# Reading a nanobody interface, mutation by mutation

The target is a bacterial dinitrogenase iron-molybdenum cofactor biosynthesis domain-containing protein.

Target sequence: MKIAVPLFGDRVSPHFGASSRILVIEALEGRMIHRGILHTGRGDGWQLARHLAALEIDVLVCNGIQRKHKEWLRHRGIEVLDNRRGAAEDLVTAFIISGR

Starting nanobody, numbered sequentially rather than by an antibody scheme: QVQLVESGGGLVQAGGSLRLSCAASGFTFPINFMYWYRQAPGKEREWVAAIRTSNGRTEYADSVKGRFTISRDNAKNTVYLQMNSLKPEDTAVYYCYVLEGGNYWGQGTQVTVSA

Every structure and outcome here is a computer prediction, and none comes from a lab measurement.

## Step 1: G101A

Does G101A undermine what the baseline, our best design so far, does well against the target?

Prediction: Yes, severely. G101, in the binder's CDR3 loop, only grazes the target's E26 and H34, yet with alanine the model finds no reliable binding arrangement. Such light contact cannot explain the loss, so the loop may need glycine's small size or backbone freedom.

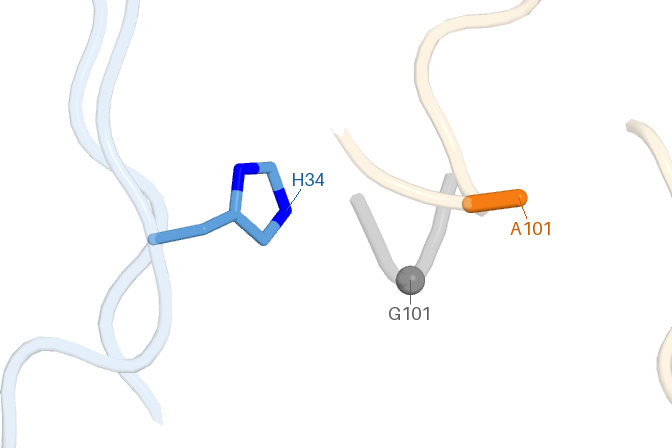
G101A overlaid on the earlier design's pose near target H34, with the old side chain in gray, the new one in orange and the target in blue. Dashes in these pictures mark polar contacts in a single prediction; the text follows the consensus of the predictions, so the two can differ.

## Step 2: Y97W

What is Y97W likely to do to binding?

Prediction: Likely diminish it greatly. The binder's Y97, at the base of CDR3, rests against L38 on a target strand. With tryptophan, the complex cannot be modelled with confidence. Its double ring may be too bulky for this spot.

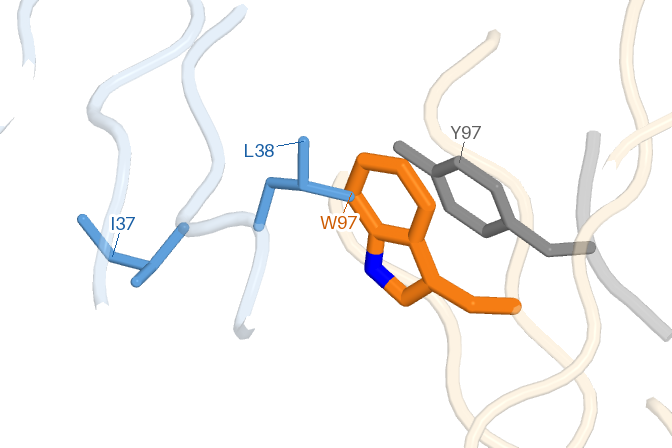
Y97W with target I37 and L38.

## Step 3: E59I

How does E59I fare against the baseline?

Prediction: Far worse. E59 in the binder's CDR2 lies against the target's helical R50 and A54 and forms a salt bridge with R50. Isoleucine gives no convincing complex, plausibly because a branched hydrocarbon offers the arginine no polar partner.

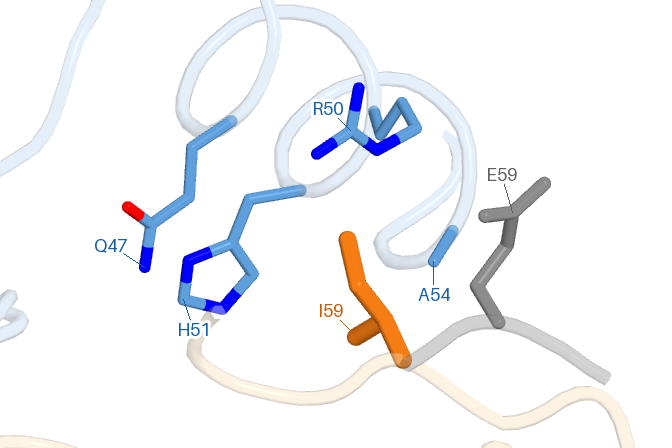
E59I with target Q47, R50, H51 and A54.

## Step 4: G102Q

True or false: compared with the baseline, G102Q changes binding very little.

Prediction: False; binding deteriorates sharply. The backbone of G102 in CDR3 hydrogen-bonds to the target's H34, and the glutamine variant has no dependable placement. Glutamine could in principle make the same backbone bond, so the contacts leave the cause open.

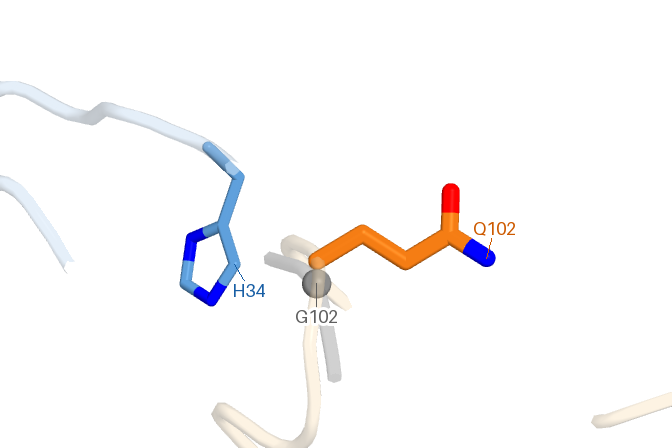
G102Q overlaid on the earlier design's pose near target H34.

## Step 5: F33L

What is the binding outcome of F33L?

Prediction: An improvement. Both phenylalanine and leucine at this CDR1 position lean on E56 in a target loop, so no new partner explains the gain. A smaller, more flexible side chain may simply fit better. F33L joins the baseline.

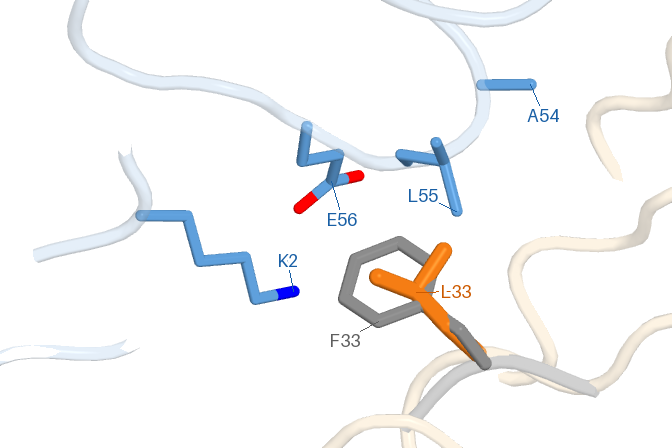
F33L with target K2, A54, L55 and E56.

## Step 6: Y97P

Does Y97P undermine what the baseline does well?

Prediction: Yes, badly. Proline gives up tyrosine's contact with target L38 and finds no lasting replacement. The binder's L99 now reaches L38, and its R52 presses against target E56. However, binder Y35 loses its hydrogen bond and packing with target A54, and binder E59 loses its salt bridge to target R50. Proline's constrained backbone may be shifting the wider interface.

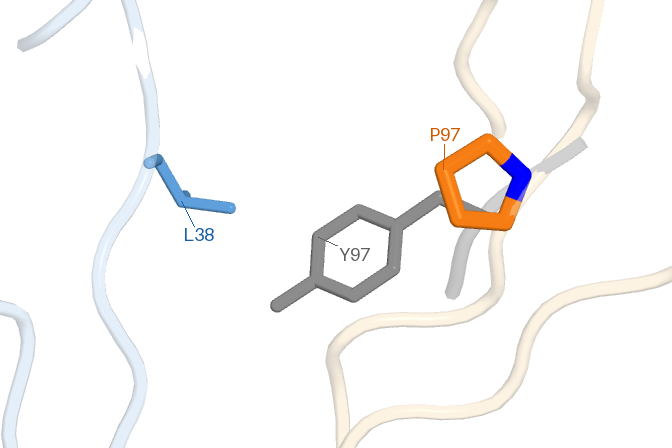
Y97P with target L38.

## Step 7: G101S

What is G101S likely to do to binding?

Prediction: Likely weaken it a great deal. In the current baseline, the backbone of G101 hydrogen-bonds to the target's E26 and H34, whereas serine merely brushes E26. Together with alanine's result, this suggests that even a small side chain disturbs the loop's approach to the target strands.

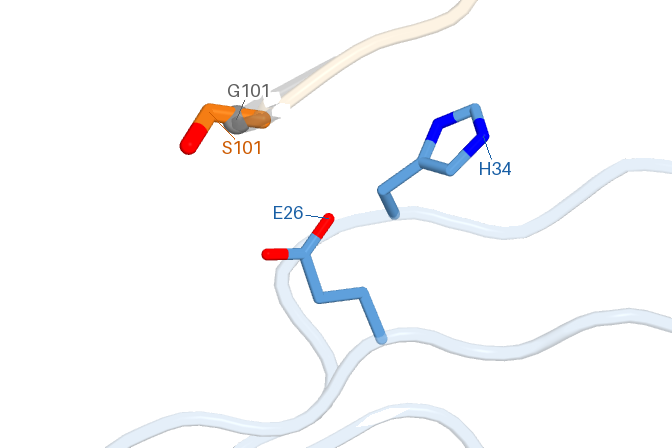
G101S with target E26 and H34.

## Step 8: Y97R

How does Y97R compare with the baseline?

Prediction: It fares much worse. Tyrosine's contact with target L38 gives way to a complex too uncertain to interpret. A flexible, charged arginine is probably a poor substitute for a flat ring against leucine.

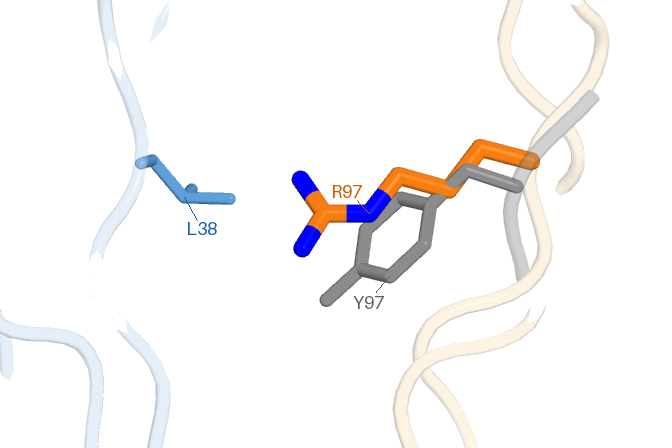
Y97R with target L38.

## Step 9: L33K

True or false: L33K changes binding very little.

Prediction: False; binding falls steeply. The binder's L33 touches target E56, so lysine might seem a natural salt-bridge partner, but no trustworthy arrangement emerges. The target's K2 is also nearby, and repulsion from it is one possible cause.

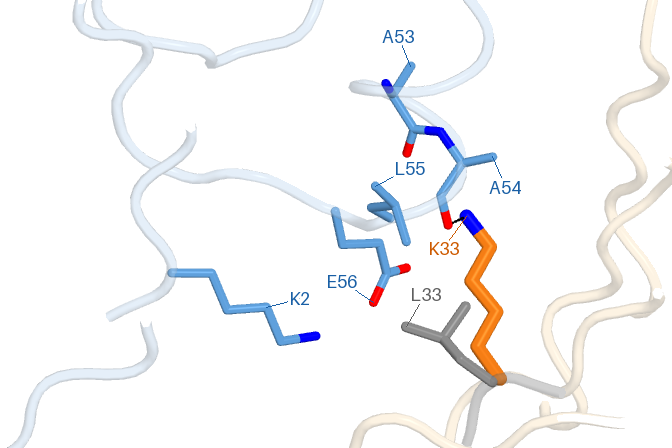
L33K with target K2, A53, A54, L55 and E56.

## Step 10: L33N, Y35L and N103P

What is the binding outcome of L33N, Y35L and N103P together?

Prediction: An improvement. In CDR1, N33 keeps leucine's contact with target E56 and adds a hydrogen bond, as its amide is well suited to do. L35 retains nonpolar contact with target L55 but gives up tyrosine's packing and hydrogen bond at A54. In CDR3, P103 trades a hydrogen bond to the backbone of target R35 for packing against H34.

Elsewhere, the binder's framework W47 gains contact with target T40 and Q47, and its L99 meets target V24. No single mutation can take the credit, and all three enter the baseline.

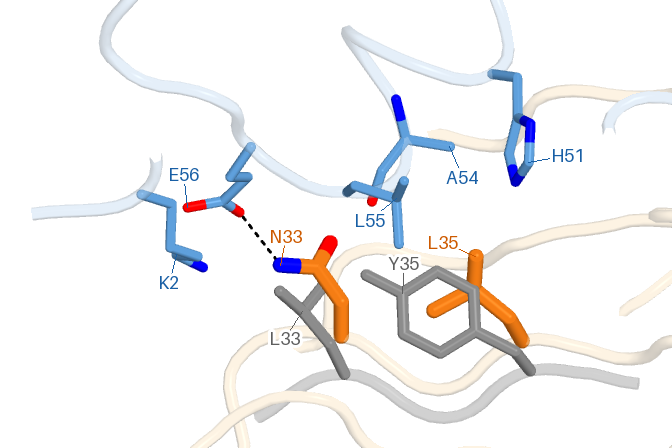
L33N and Y35L with target K2, H51, A54, L55 and E56.

## Step 11: G102R

Does G102R undermine what the baseline does well?

Prediction: No, it keeps pace. Glycine's backbone bond to target H34 disappears, and arginine only skims E26 and H34. The binder's N33 moves its hydrogen bond from target E56 to the backbone of A54, which binder L35 now touches too. Binder L99 leaves target V24 and forms a backbone hydrogen bond to K2.

These exchanges seem to cancel, and the baseline keeps G102. Since glutamine was tested in an earlier design, tolerance here may depend on the surrounding sequence.

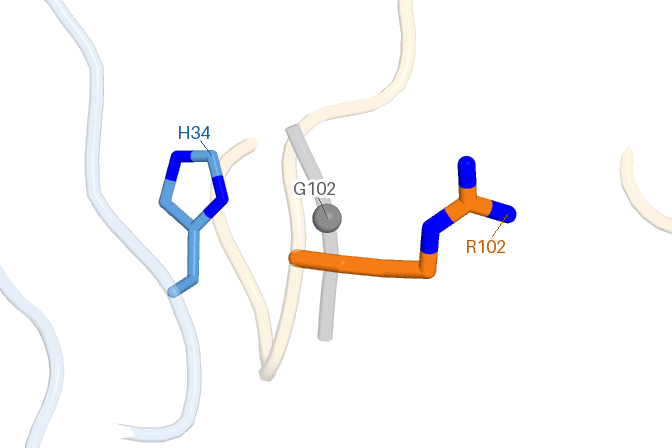
G102R with target H34.

## Step 12: N33R

What is N33R likely to do to binding?

Prediction: Likely diminish it. Arginine replaces asparagine's hydrogen bond to target E56 with a salt bridge and lies against both L55 and E56. It also brings positive charge close to target K2. As with lysine, repulsion may outweigh the attraction, so a new salt bridge must be judged with its neighbors.

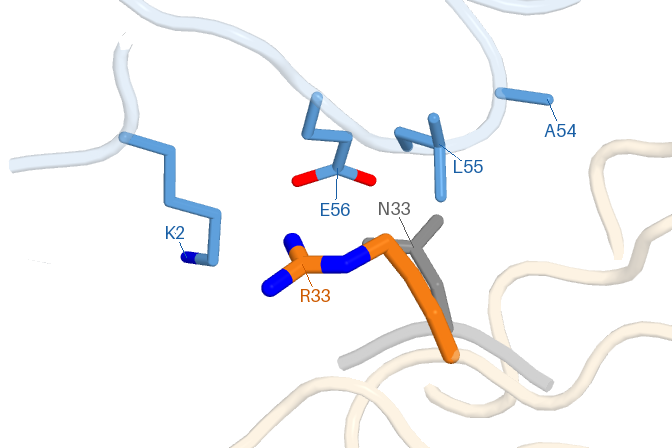
N33R with target K2, A54, L55 and E56.

## Step 13: L35S

Briefly, how does L35S fare against the baseline?

Prediction: Far worse. The binder's leucine sits against target L55, while serine holds no consistent contact. Binder N33 also loses both its hydrogen bond and its packing with target E56. Tyrosine and leucine each reach L55, which suggests that this position needs nonpolar bulk.

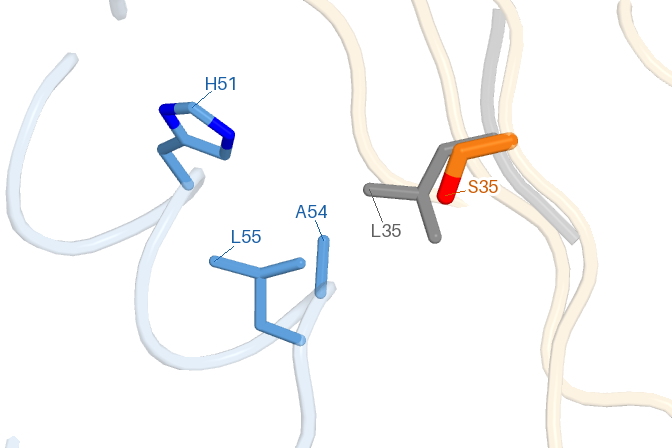
L35S with target H51, A54 and L55.

## Step 14: N32Y

True or false: N32Y changes binding very little.

Prediction: True. N32 in CDR1 has only a glancing contact with target E56, and tyrosine makes no persistent contact at all. The position appears peripheral, and N32 stays.

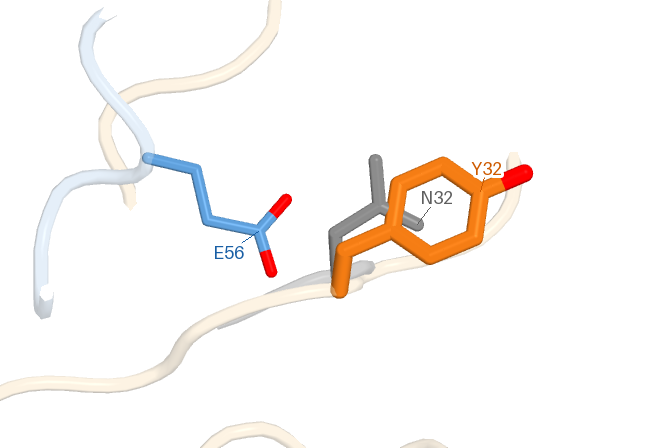
N32Y with target E56.

## Step 15: E59Q

What is the binding outcome of E59Q?

Prediction: A reduction. Both side chains lie against target R50 and A54, and glutamate's earlier salt bridge is not seen in this baseline. In CDR3, L99 loses target V24, G102 loses its backbone bond to target H34, and E100 comes near the like-charged target E56. With isoleucine also scoring poorly, a negative charge near target R50 probably helps even without a direct bridge.

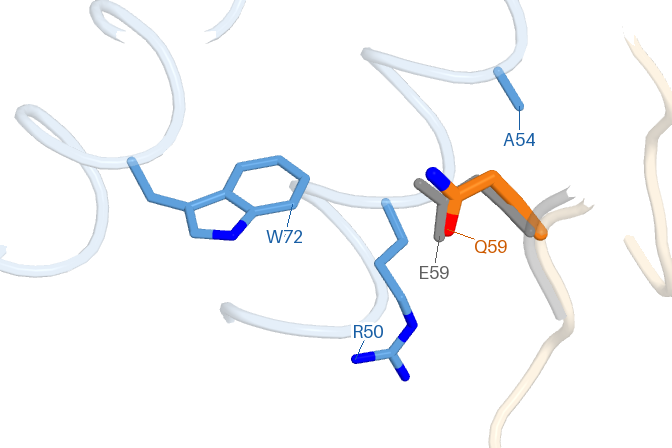
E59Q with target R50, A54 and W72.

## Step 16: Y97F

Does Y97F undermine what the baseline does well?

Prediction: No, it holds level. Phenylalanine meets target L38 as tyrosine does, and binder E100 approaches target E56 without an evident penalty. Set beside tryptophan, proline and arginine, this suggests that a single aromatic ring matters and the hydroxyl is dispensable. The baseline retains Y97.

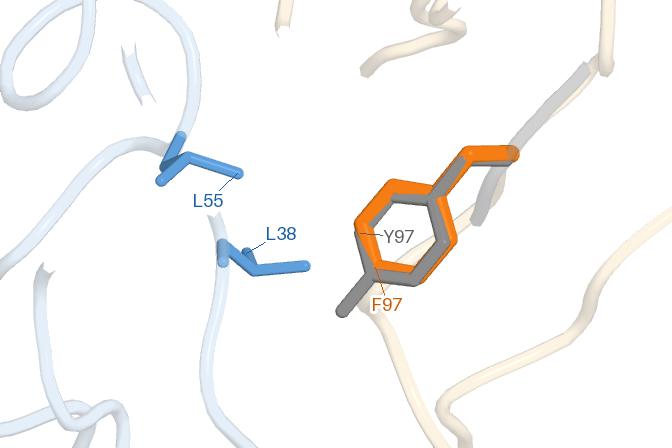
Y97F with target L38 and L55.

## Step 17: E100Q

What is E100Q likely to do to binding?

Prediction: Likely enhance it. This CDR3 glutamate forms a salt bridge with target K2, whereas glutamine just grazes target E26. Binder N33 switches its hydrogen bond from target E56 to the backbone of A54, and binder L35 and W47 both gain packing on A54. Binder L99 loses target V24, and binder G102 loses its bond to target H34.

Removing a negative charge near the target's E26 and E56 may allow a closer fit on the helix, worth more than the lost bridge. E100Q is carried forward.

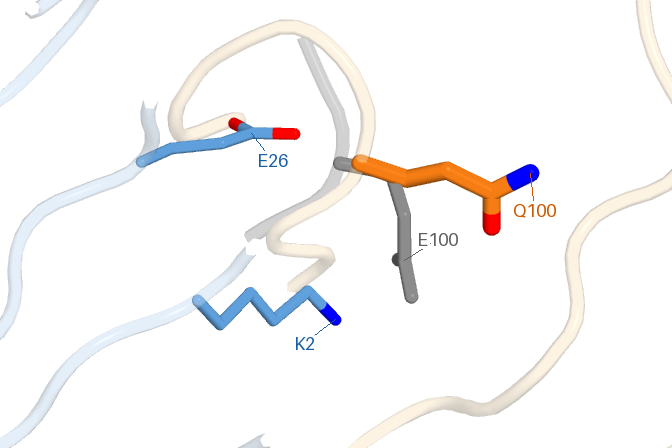
E100Q with target K2 and E26.

## Step 18: R52D

How does R52D compare with the baseline?

Prediction: It fares much worse. R52 in the binder's CDR2 forms a salt bridge with target E56, and with aspartate the model cannot settle on a credible complex. The likely reason is that attraction has been replaced by repulsion.

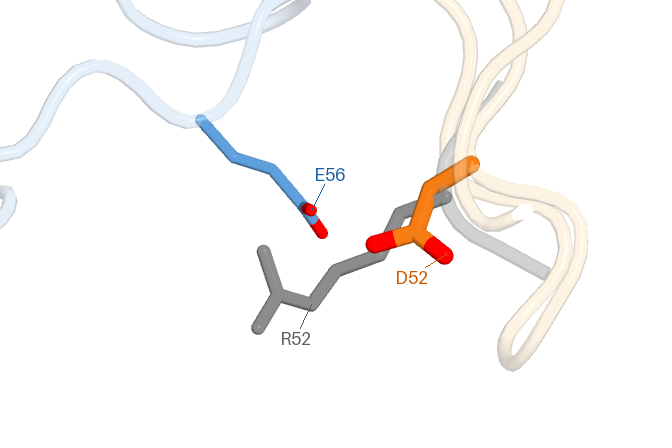
R52D with target E56.

## Step 19: P103T

True or false: P103T changes binding very little.

Prediction: True. Threonine rests against target H34 as proline does, so proline's rigid ring seems unnecessary for this CDR3 contact. P103 remains in the baseline.

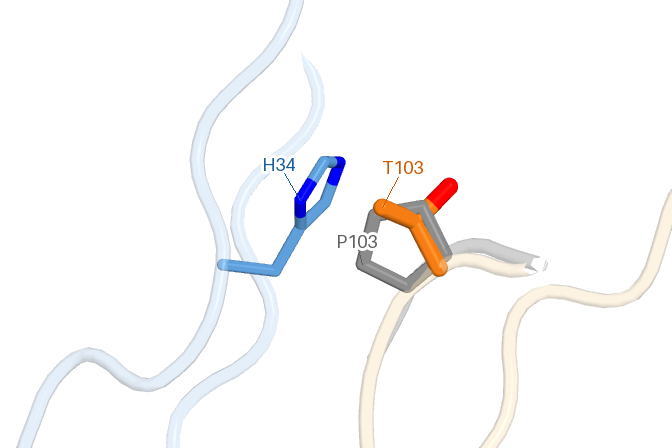
P103T with target H34.

## What the predictions favor

The best design is the baseline from step 17, carrying F33N, Y35L, E100Q and N103P. It is predicted to bind far better than the starting nanobody, with a confidently modelled interface.

Final sequence: QVQLVESGGGLVQAGGSLRLSCAASGFTFPINNMLWYRQAPGKEREWVAAIRTSNGRTEYADSVKGRFTISRDNAKNTVYLQMNSLKPEDTAVYYCYVLQGGPYWGQGTQVTVSA

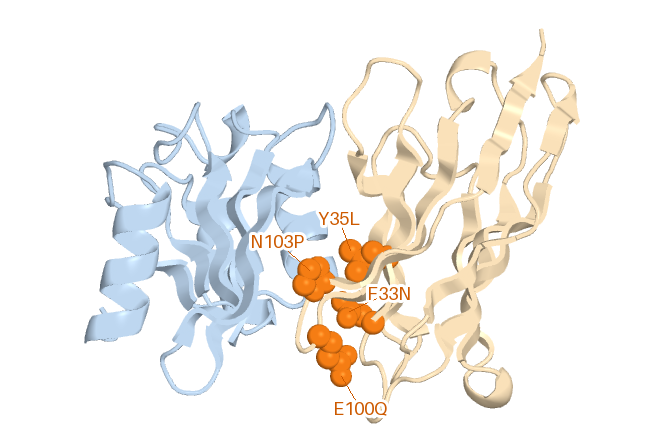
The final complex, with the target in pale blue, the binder in pale orange and side chains that differ from the start as orange spheres.

Along the target's helix, the predictions favor nonpolar bulk at binder position 35, against A54 and L55, and an acid at position 59, beside R50. Near target E56, they favor arginine at binder position 52 and a compact, uncharged residue at 33. In the final design, N33 touches target E56 and hydrogen-bonds to the backbone of A54.

Against the target's strands, they favor tyrosine or phenylalanine at binder position 97 to cover L38. They also favor neutral glutamine over glutamate at 100 and glycine at 101, whose backbone, like that of G102, bonds to target E26. Either proline or threonine serves at binder position 103, against target H34.

The binder's framework supplies much of the remaining contact. Its Y37 meets target L38 and H51, its W47 spans target H39 to A54, its D62 forms a salt bridge with target R50, and its W105 touches target L38. These positions are never varied, so their preferences are untested.

The predictions argue against a positive charge at binder position 33, a small polar residue at 35, charge reversal at 52 and loss of the acid at 59. They also disfavor tryptophan, proline or arginine at 97, and even small side chains at 101.